Substitutions in a minibinder against a bacterial acyltransferase

The target is a bacterial acyltransferase.

Target sequence: MGNKIRVWYMSRVLKILKPSKETFVENKVYIGNAKQVNIGEGVQINENVFIQGATIGNYVMIAPNVSLLANMHKHDRIDIPIAKQGKTRGKPVIIEDDVWLGRNVIVMPGVKIEKGSIIAAGAIVTKDVPSYTVYGGIPAKFIKNRT

Starting binder sequence: SEEQETLARLDEDFEFYIADNEEEIAALEAANRAGDTQELREQIEFWKNNKAQFQVALAQIKAKQ

Predicted starting complex, target first:
Amino acid sequence: MGNKIRVWYMSRVLKILKPSKETFVENKVYIGNAKQVNIGEGVQINENVFIQGATIGNYVMIAPNVSLLANMHKHDRIDIPIAKQGKTRGKPVIIEDDVWLGRNVIVMPGVKIEKGSIIAAGAIVTKDVPSYTVYGGIPAKFIKNRT
Amino acid sequence: SEEQETLARLDEDFEFYIADNEEEIAALEAANRAGDTQELREQIEFWKNNKAQFQVALAQIKAKQ
Repeated sequence: MGNKIRVWYMSRVLKILKPSKETFVENKVYIGNAKQVNIGEGVQINENVFIQGATIGNYVMIAPNVSLLANMHKHDRIDIPIAKQGKTRGKPVIIEDDVWLGRNVIVMPGVKIEKGSIIAAGAIVTKDVPSYTVYGGIPAKFIKNRT
Repeated sequence: SEEQETLARLDEDFEFYIADNEEEIAALEAANRAGDTQELREQIEFWKNNKAQFQVALAQIKAKQ
């Protein structure tokens, strides 16, 4: 199944993506809850990306194997099975315009990554990232400003 | 360390995602809809691959301590 069919499906059937000439969606892109997903124009999504829930702005680049998480299971109790402890409500990630998410990045539920930021490959983002910064590591920490 | 705690928590969270999909697969199979399980199985493999990477990273951190 080609890129054009995937973009068409996400834009016309799921109605979660605004297509443009720059837009592509590679293989194995998984949408957890389409009602919690909105994607602007010019977004490029590489393979093996899991979007559980997110609002994604324009001209965002998502490298392979990225996860944008929206839900977490409760598992603090040890006296009952984890599956019976319930789930948190949806808490979509917010990715603003011109963000670049590196390969294997994981973004925790509810995190906001502000305009123009770069998340280095392999990072796990647990807190909001300010505009025009570079963050990396586990958990992700400030590396530098984009100059 | 904060890094170890972050990785361990994600490993547990991904285990929950796997279990959720396995439960849904079982429900589809019981409803004679086994043909509808492929995406769920691919997601399980995605999460398993991530968990393996978390364990490698955890082992490397422990070796440095």

All structures and outcomes here are computed predictions, not measurements, and real binding may differ.

The first mutant, E3Y with L7I, leaves the design a far weaker predicted binder. In the starting design, both of these first-helix residues lie against target I138. The mutant cannot be placed reliably on the target, so there are no new contacts to compare. Losing the glutamate's charge or branching the side chain closer to the backbone at position 7 could each be responsible. The starting design stays.

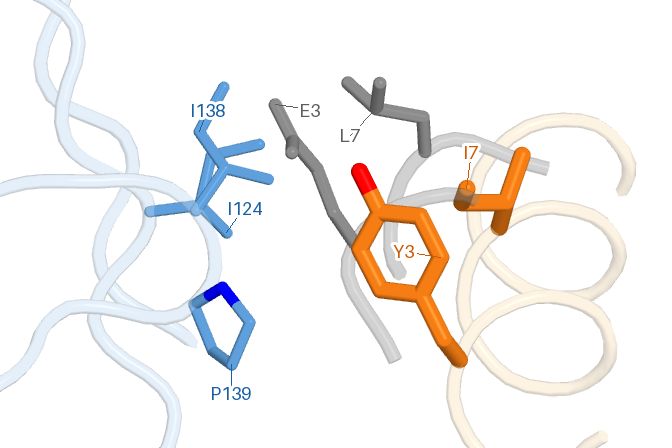
E3Y and L7I laid onto the earlier pose near target I124, I138 and P139, with old side chains gray, new ones orange and target residues blue. Each close-up shows one of several predicted models, with close polar atoms joined by dashes; the description keeps to bonds found in a majority of the models.

With D13Y and A57V, binding is expected to rise sharply over the starting design. Binder D13, on the first helix, only grazes target M72 and M108, whereas Y13 rests against L69, H73, M108 and P109 and hydrogen-bonds to the backbone of N71. On the second helix, A57 has no steady partner, but V57 reaches target I106. Both larger side chains plausibly help by covering nonpolar surface, though their shares cannot be separated. The pose also shifts: binder E3 leaves target I138 and takes over from E2 the contact with target P139 and the salt bridge to K141, while binder T6 gains target T126. This becomes the best design so far.

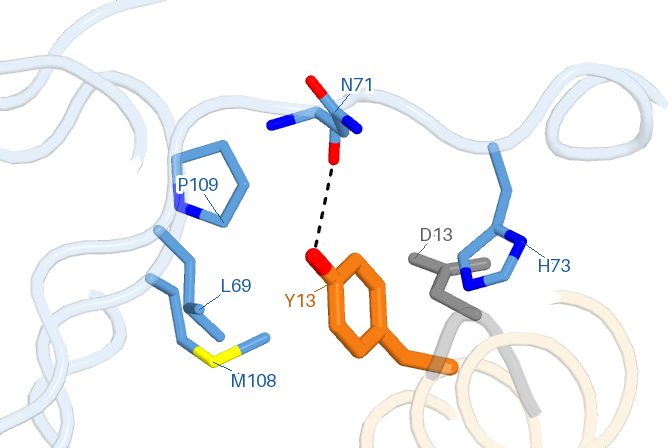
D13Y with target L69, N71, H73, M108 and P109, the old binder laid onto the new pose.

Evaluated together, F16G and K64L neither help nor hurt predicted binding. Binder F16 lies against target H73 and H75, while glycine only brushes H73 and A83. L64 meets target I138 as the lysine does. New contacts from binder E12 to target I82 and from binder D20 to target K87 may offset the missing ring. Neither substitution is kept.

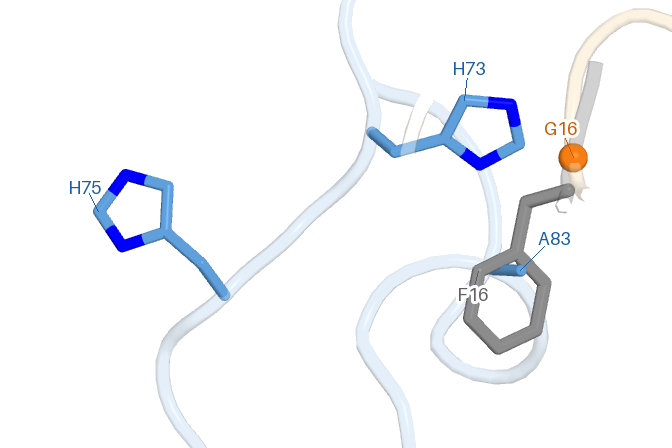
F16G with target H73, H75 and A83.

L10F with Y17Q makes the design a much weaker binder in the prediction. Binder L10 sits among target M108, I124 and T126, while Y17 only skims target F50 and L69. No dependable pose emerges for the mutant. A rigid ring may fit poorly where leucine sits, but the loss of the aromatic side chain at position 17 could matter too. The pair is dropped.

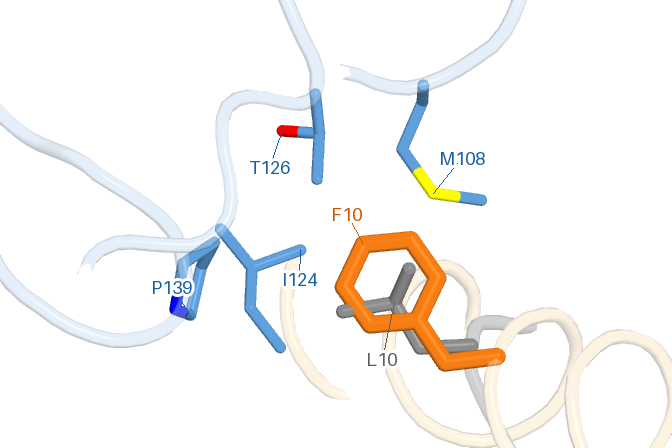
L10F with target M108, I124, T126 and P139.

Once L10N and Y13Q are introduced, binding is expected to fall far below that of the best design so far. N10 loses target I124 and hardly reaches M108 and T126. Q13 touches target M72 and hydrogen-bonds to the backbone of H73, but gives up the tyrosine's contacts with L69, M108 and P109. Polar amides are probably poor cover for this largely nonpolar patch, and neither is retained.

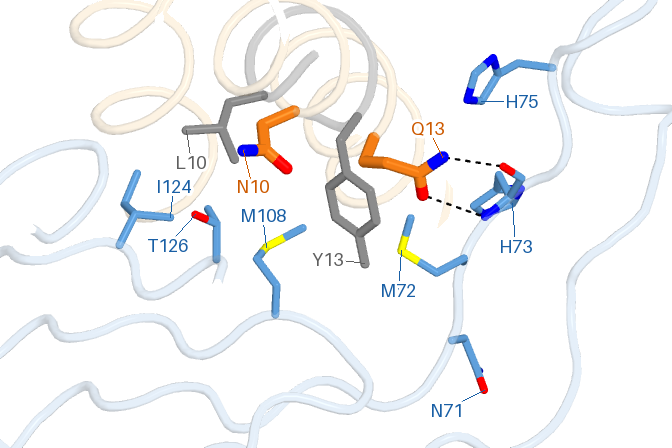
Y13Q and L10N with target N71, M72, H73, H75, M108, I124 and T126.

The next evaluation covers E3L and Q53R, which hurt computed binding badly. L3 touches target I138 but cannot form the glutamate's salt bridge to K141. Binder Q53 hydrogen-bonds to the backbone of target N65, whereas R53 merely grazes N104, I106 and G122. The binder shifts, and its E2 returns to target P139 and K141. The two lost polar links may help set the pose. The mutant is discarded.

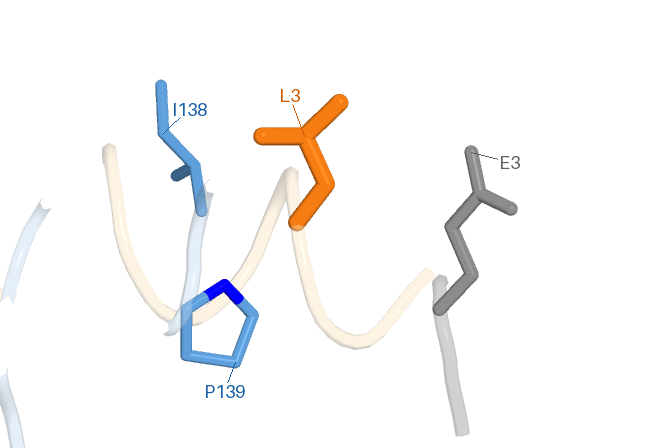
E3L with target I138 and P139, the old binder laid onto the new pose.

Y13E and V57A leave the design a far weaker predicted binder. E13 contacts target M72 and hydrogen-bonds to both the side chain and backbone of H73, but no longer covers L69, M108 or P109. A57 loses target I106, and the first helix returns to contacts seen in the starting design. Extra hydrogen bonds apparently do not replace the nonpolar contact lost at these two positions. Y13 and V57 stay.

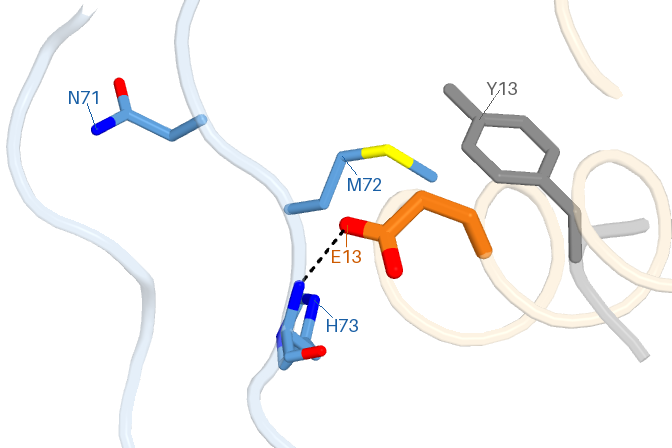
Y13E with target N71, M72 and H73, the old binder laid onto the new pose.

For T6F with F54W, binding is expected to drop steeply relative to the best design so far. Binder T6 fits against target T126 and P139, and F6 leaves both for K127. Binder F54 lies on target S67, L69 and I106; W54 keeps the first two but trades I106 for F50. Either bulkier residue may cost more in lost contacts than it gains in new ones. Neither is carried forward.

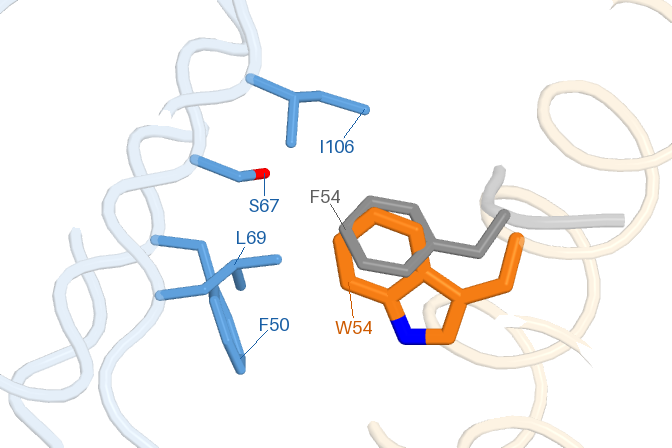
F54W with target F50, S67, L69 and I106.

Assessed as a pair, Y17F and F46L hurt modelled binding. F17 settles onto target F50 and L69, which the tyrosine only skims. L46 keeps target Y30 but loses the contact that binder F46 makes with target F50. Elsewhere, binder N50 gains target F50, while binder Y13 loses target H73 and binder F54 loses target L69. The losses seem to outweigh the gains, and the pair is set aside.

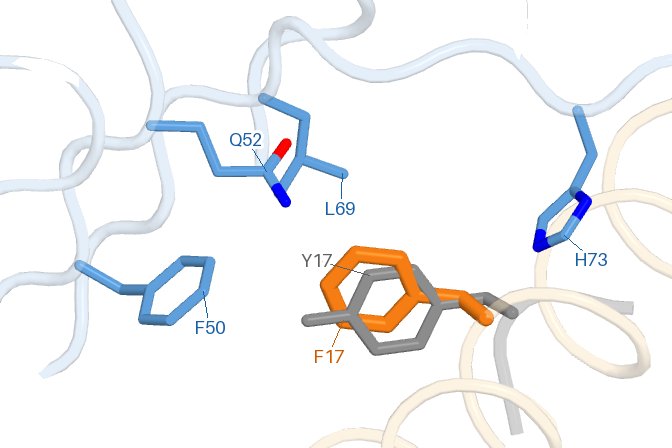
Y17F with target F50, Q52, L69 and H73.

L10Y with F16A yields a much weaker predicted binder. Y10 retains target M108 and T126 but loses I124, and A16 touches target H73 and A83 instead of H73 and H75. Binder R9 and E12 pick up target I82, yet binder Y13 loses target H73 and M108. Since an earlier mutant tolerates glycine at position 16, the tyrosine at position 10 is the likelier cause, perhaps because its bulk disturbs neighbouring contacts. Both are dropped.

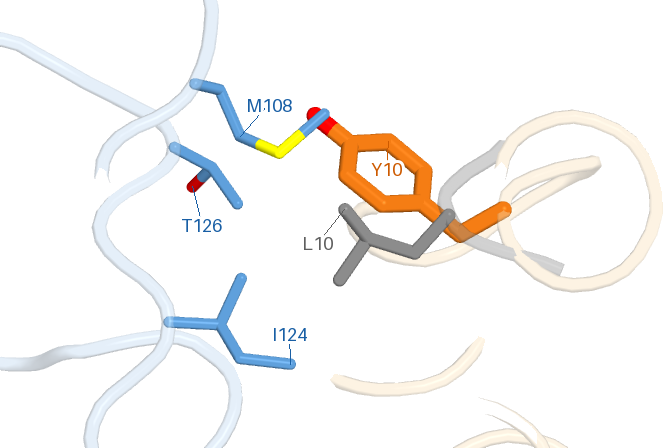
L10Y with target M108, I124 and T126.

With Q43W and W47M in place, binding is expected to stay level with the best design so far. Binder W47 lies against target Y30 and F50, and M47 has no lasting contact. Position 43 changes in the opposite direction, from a glutamine with no steady partner to a tryptophan on target Y30. One ring may be standing in for another a helical turn away. The mutant is not adopted.

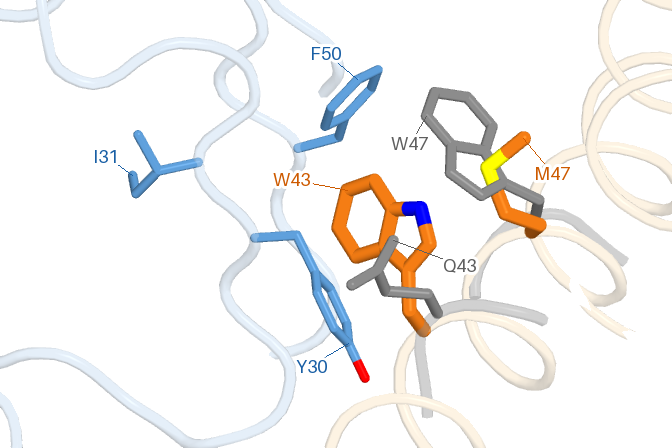
W47M and Q43W with target Y30, I31 and F50.

Binding is computed next for F16L with F46W, which hurts it greatly. L16 keeps target H75 but loses H73. W46 adds target V49 to the Y30 and F50 contacts of the phenylalanine, but the whole binder moves: its E2 replaces E3 at target P139 and K141, and its T6 leaves target T126. The larger ring may gain local contact at the expense of the overall fit, though L16 could contribute. Neither is kept.

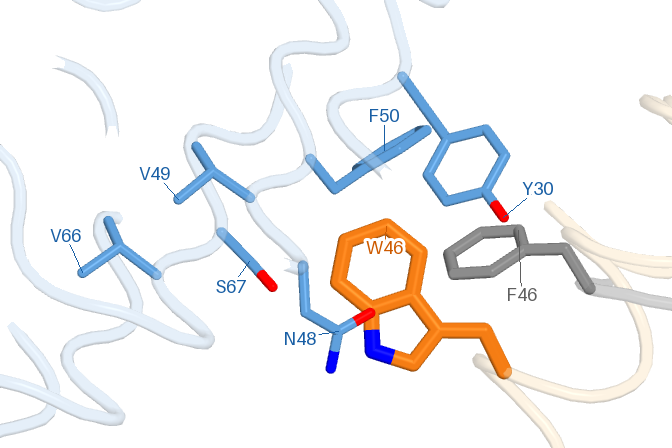
F46W with target Y30, N48, V49, F50, V66 and S67, the old binder laid onto the new pose.

E3Y with N50H leaves a design predicted to bind far more weakly. Binder E3 contacts target P139 and pairs with K141, while binder N50 only brushes target F50. The mutant's placement is too uncertain to read contacts from. Both mutants containing E3Y behave this way, which casts suspicion on the lost glutamate without isolating it. The best design so far is unchanged.

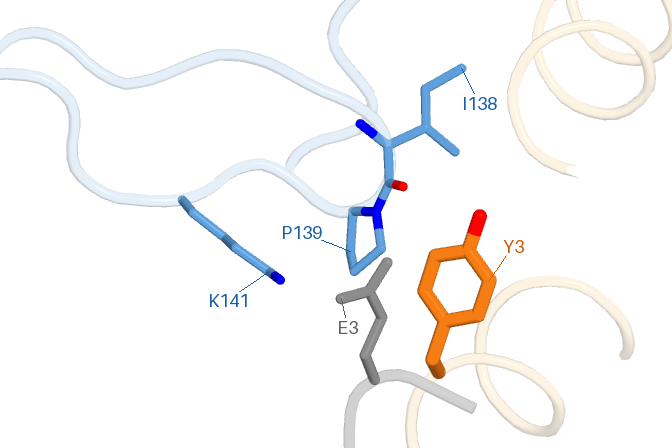
E3Y laid onto the earlier pose, with target I138, P139 and K141.

When Y13L is combined with F54W, binding is expected to remain about equal to that of the best design so far. L13 gives up the tyrosine's broad contact and hydrogen bond, and only grazes target M108. W54 this time keeps target S67, L69 and I106 while adding F50, which may compensate. Tryptophan is thus tolerable here, suggesting that T6F is the larger problem in the earlier pairing. The mutant is not carried forward.

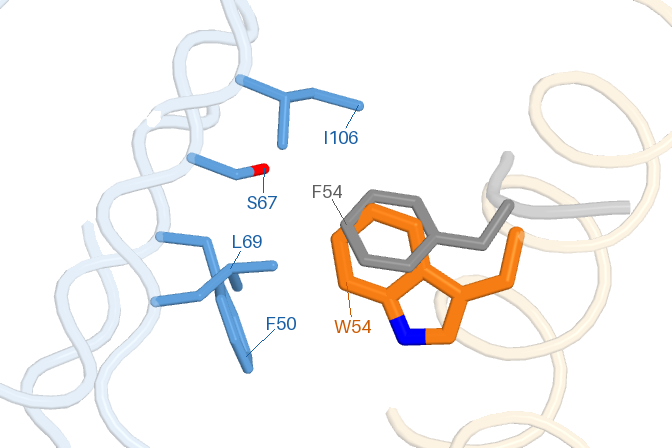
F54W with target F50, S67, L69 and I106.

On evaluation, Q43E and Q60K hurt predicted binding severely. Unlike the glutamine, E43 hydrogen-bonds to target Y30 and lies against Y30 and F50. K60 loses the contact that Q60 makes with target I138. The pose shifts, again putting binder E2 in place of E3 at target K141 and taking binder T6 off target T126. The contacts do not show which substitution drives the move, and both are discarded.

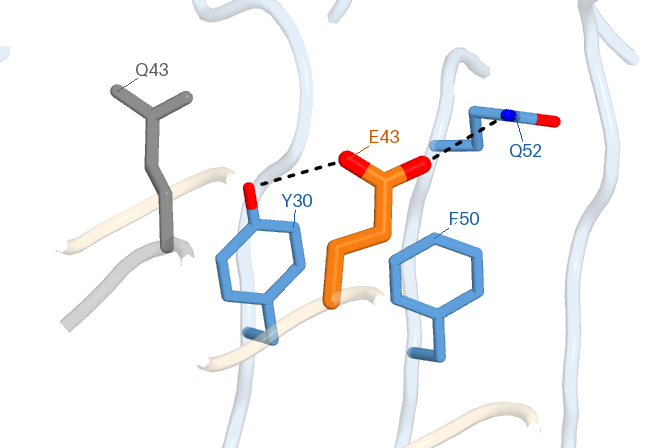
Q43E with target Y30, F50 and Q52, the old binder laid onto the new pose.

F16G with F54V makes the design a far weaker modelled binder. G16 scarcely reaches target H73, and V54 loses all of the phenylalanine's contacts with target S67, L69 and I106. The first helix slips back toward its starting contacts. Because F16G is tolerated alongside K64L, the likelier cause is a valine too short to reach the target from position 54. The pair is rejected.

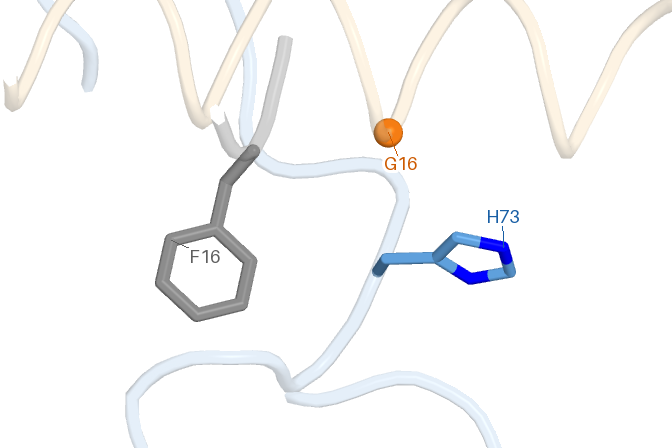
F16G with target H73, the old binder laid onto the new pose.

Once Y17F and V57S are made, binding is expected to decrease greatly relative to the best design so far. Binder Y17 has only glancing contact with target F50 and L69, while V57 rests on target I106. The mutant has no trustworthy pose. A small polar serine probably suits I106 poorly, but Y17F also appears in another mutant with weaker predicted binding and may share the cost. Neither is retained.

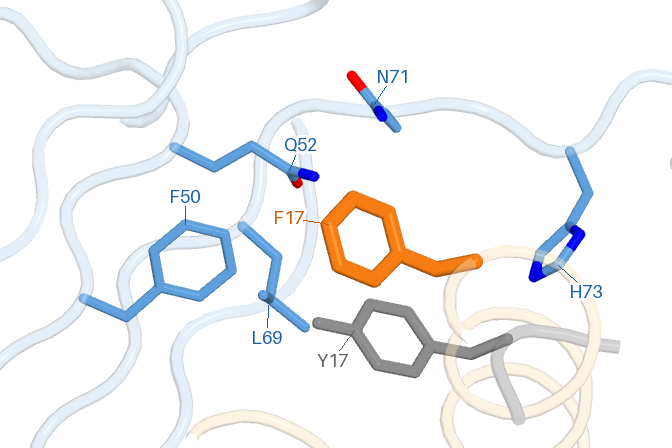
Y17F laid onto the earlier pose, with target F50, Q52, L69, N71 and H73.

Binding is evaluated for W47F with N50L, which is predicted to help. F47 keeps target Y30 but gives up the tryptophan's contact with target F50. Binder L50 now lies against that ring, which asparagine only brushes. Binder F46 gains target K28 and N48, and binder D20 forms a salt bridge with target K87, although binder Y13 loses target H73. Leucine is plausibly a better partner for a nonpolar ring, and the smaller F47 may leave it room. Both substitutions are kept.

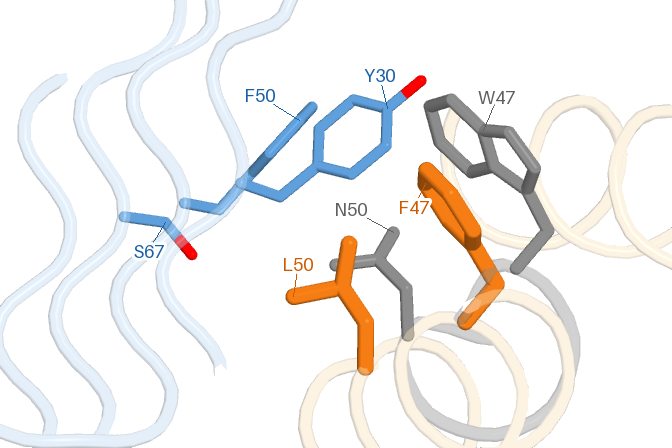
W47F and N50L with target Y30, F50 and S67.

This mutant is the best design overall. It carries D13Y, W47F, N50L and A57V, has a confidently modelled interface, and is predicted to bind far better than the starting design.

Final binder sequence: SEEQETLARLDEYFEFYIADNEEEIAALEAANRAGDTQELREQIEFFKNLKAQFQVVLAQIKAKQ

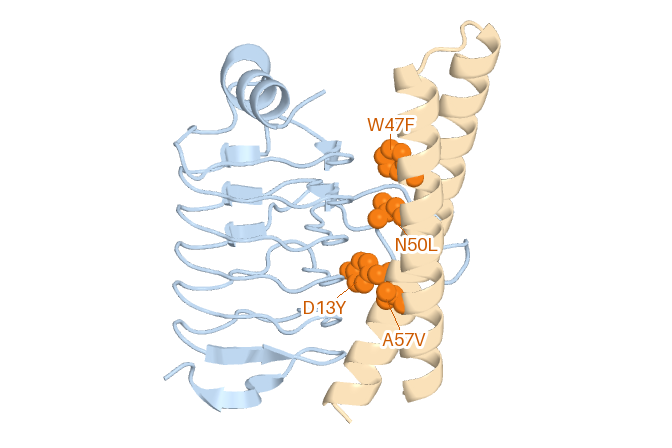
The final complex, with the target pale blue, the binder pale orange and side chains that differ from the start as orange spheres.

The predictions favor a binder that covers the target's nonpolar surface at L69, I106, M108 and I124 with closely fitted hydrophobic side chains. That means leucine at binder position 10, an aromatic ring at 54 and valine at 57, supported by F14 and tyrosines at 13 and 17. In the final complex, binder Y13 lies on target M72 and M108, and binder Y17 supplies the hydrogen bond to the backbone of target N71. Over target Y30 and F50, the favored combination is phenylalanine at binder positions 46 and 47 with leucine at 50. Near the start of the first helix, the preferred pose has binder E3 paired with target K141 and the small binder T6 against target T126 and P139.

Binder position 16 appears more forgiving, and leucine at 13 is tolerated alongside W54. Because every substitution comes paired with another, preferences at single positions remain inferences. With that caution, the predictions argue against aromatic or polar residues at binder position 10, glutamine or glutamate at 13, smaller side chains at 54 or 57, extra bulk at 6 or 46, and removal of the acid at 3. They also disfavor changes that gain a local contact but slide the binder back toward its starting pose.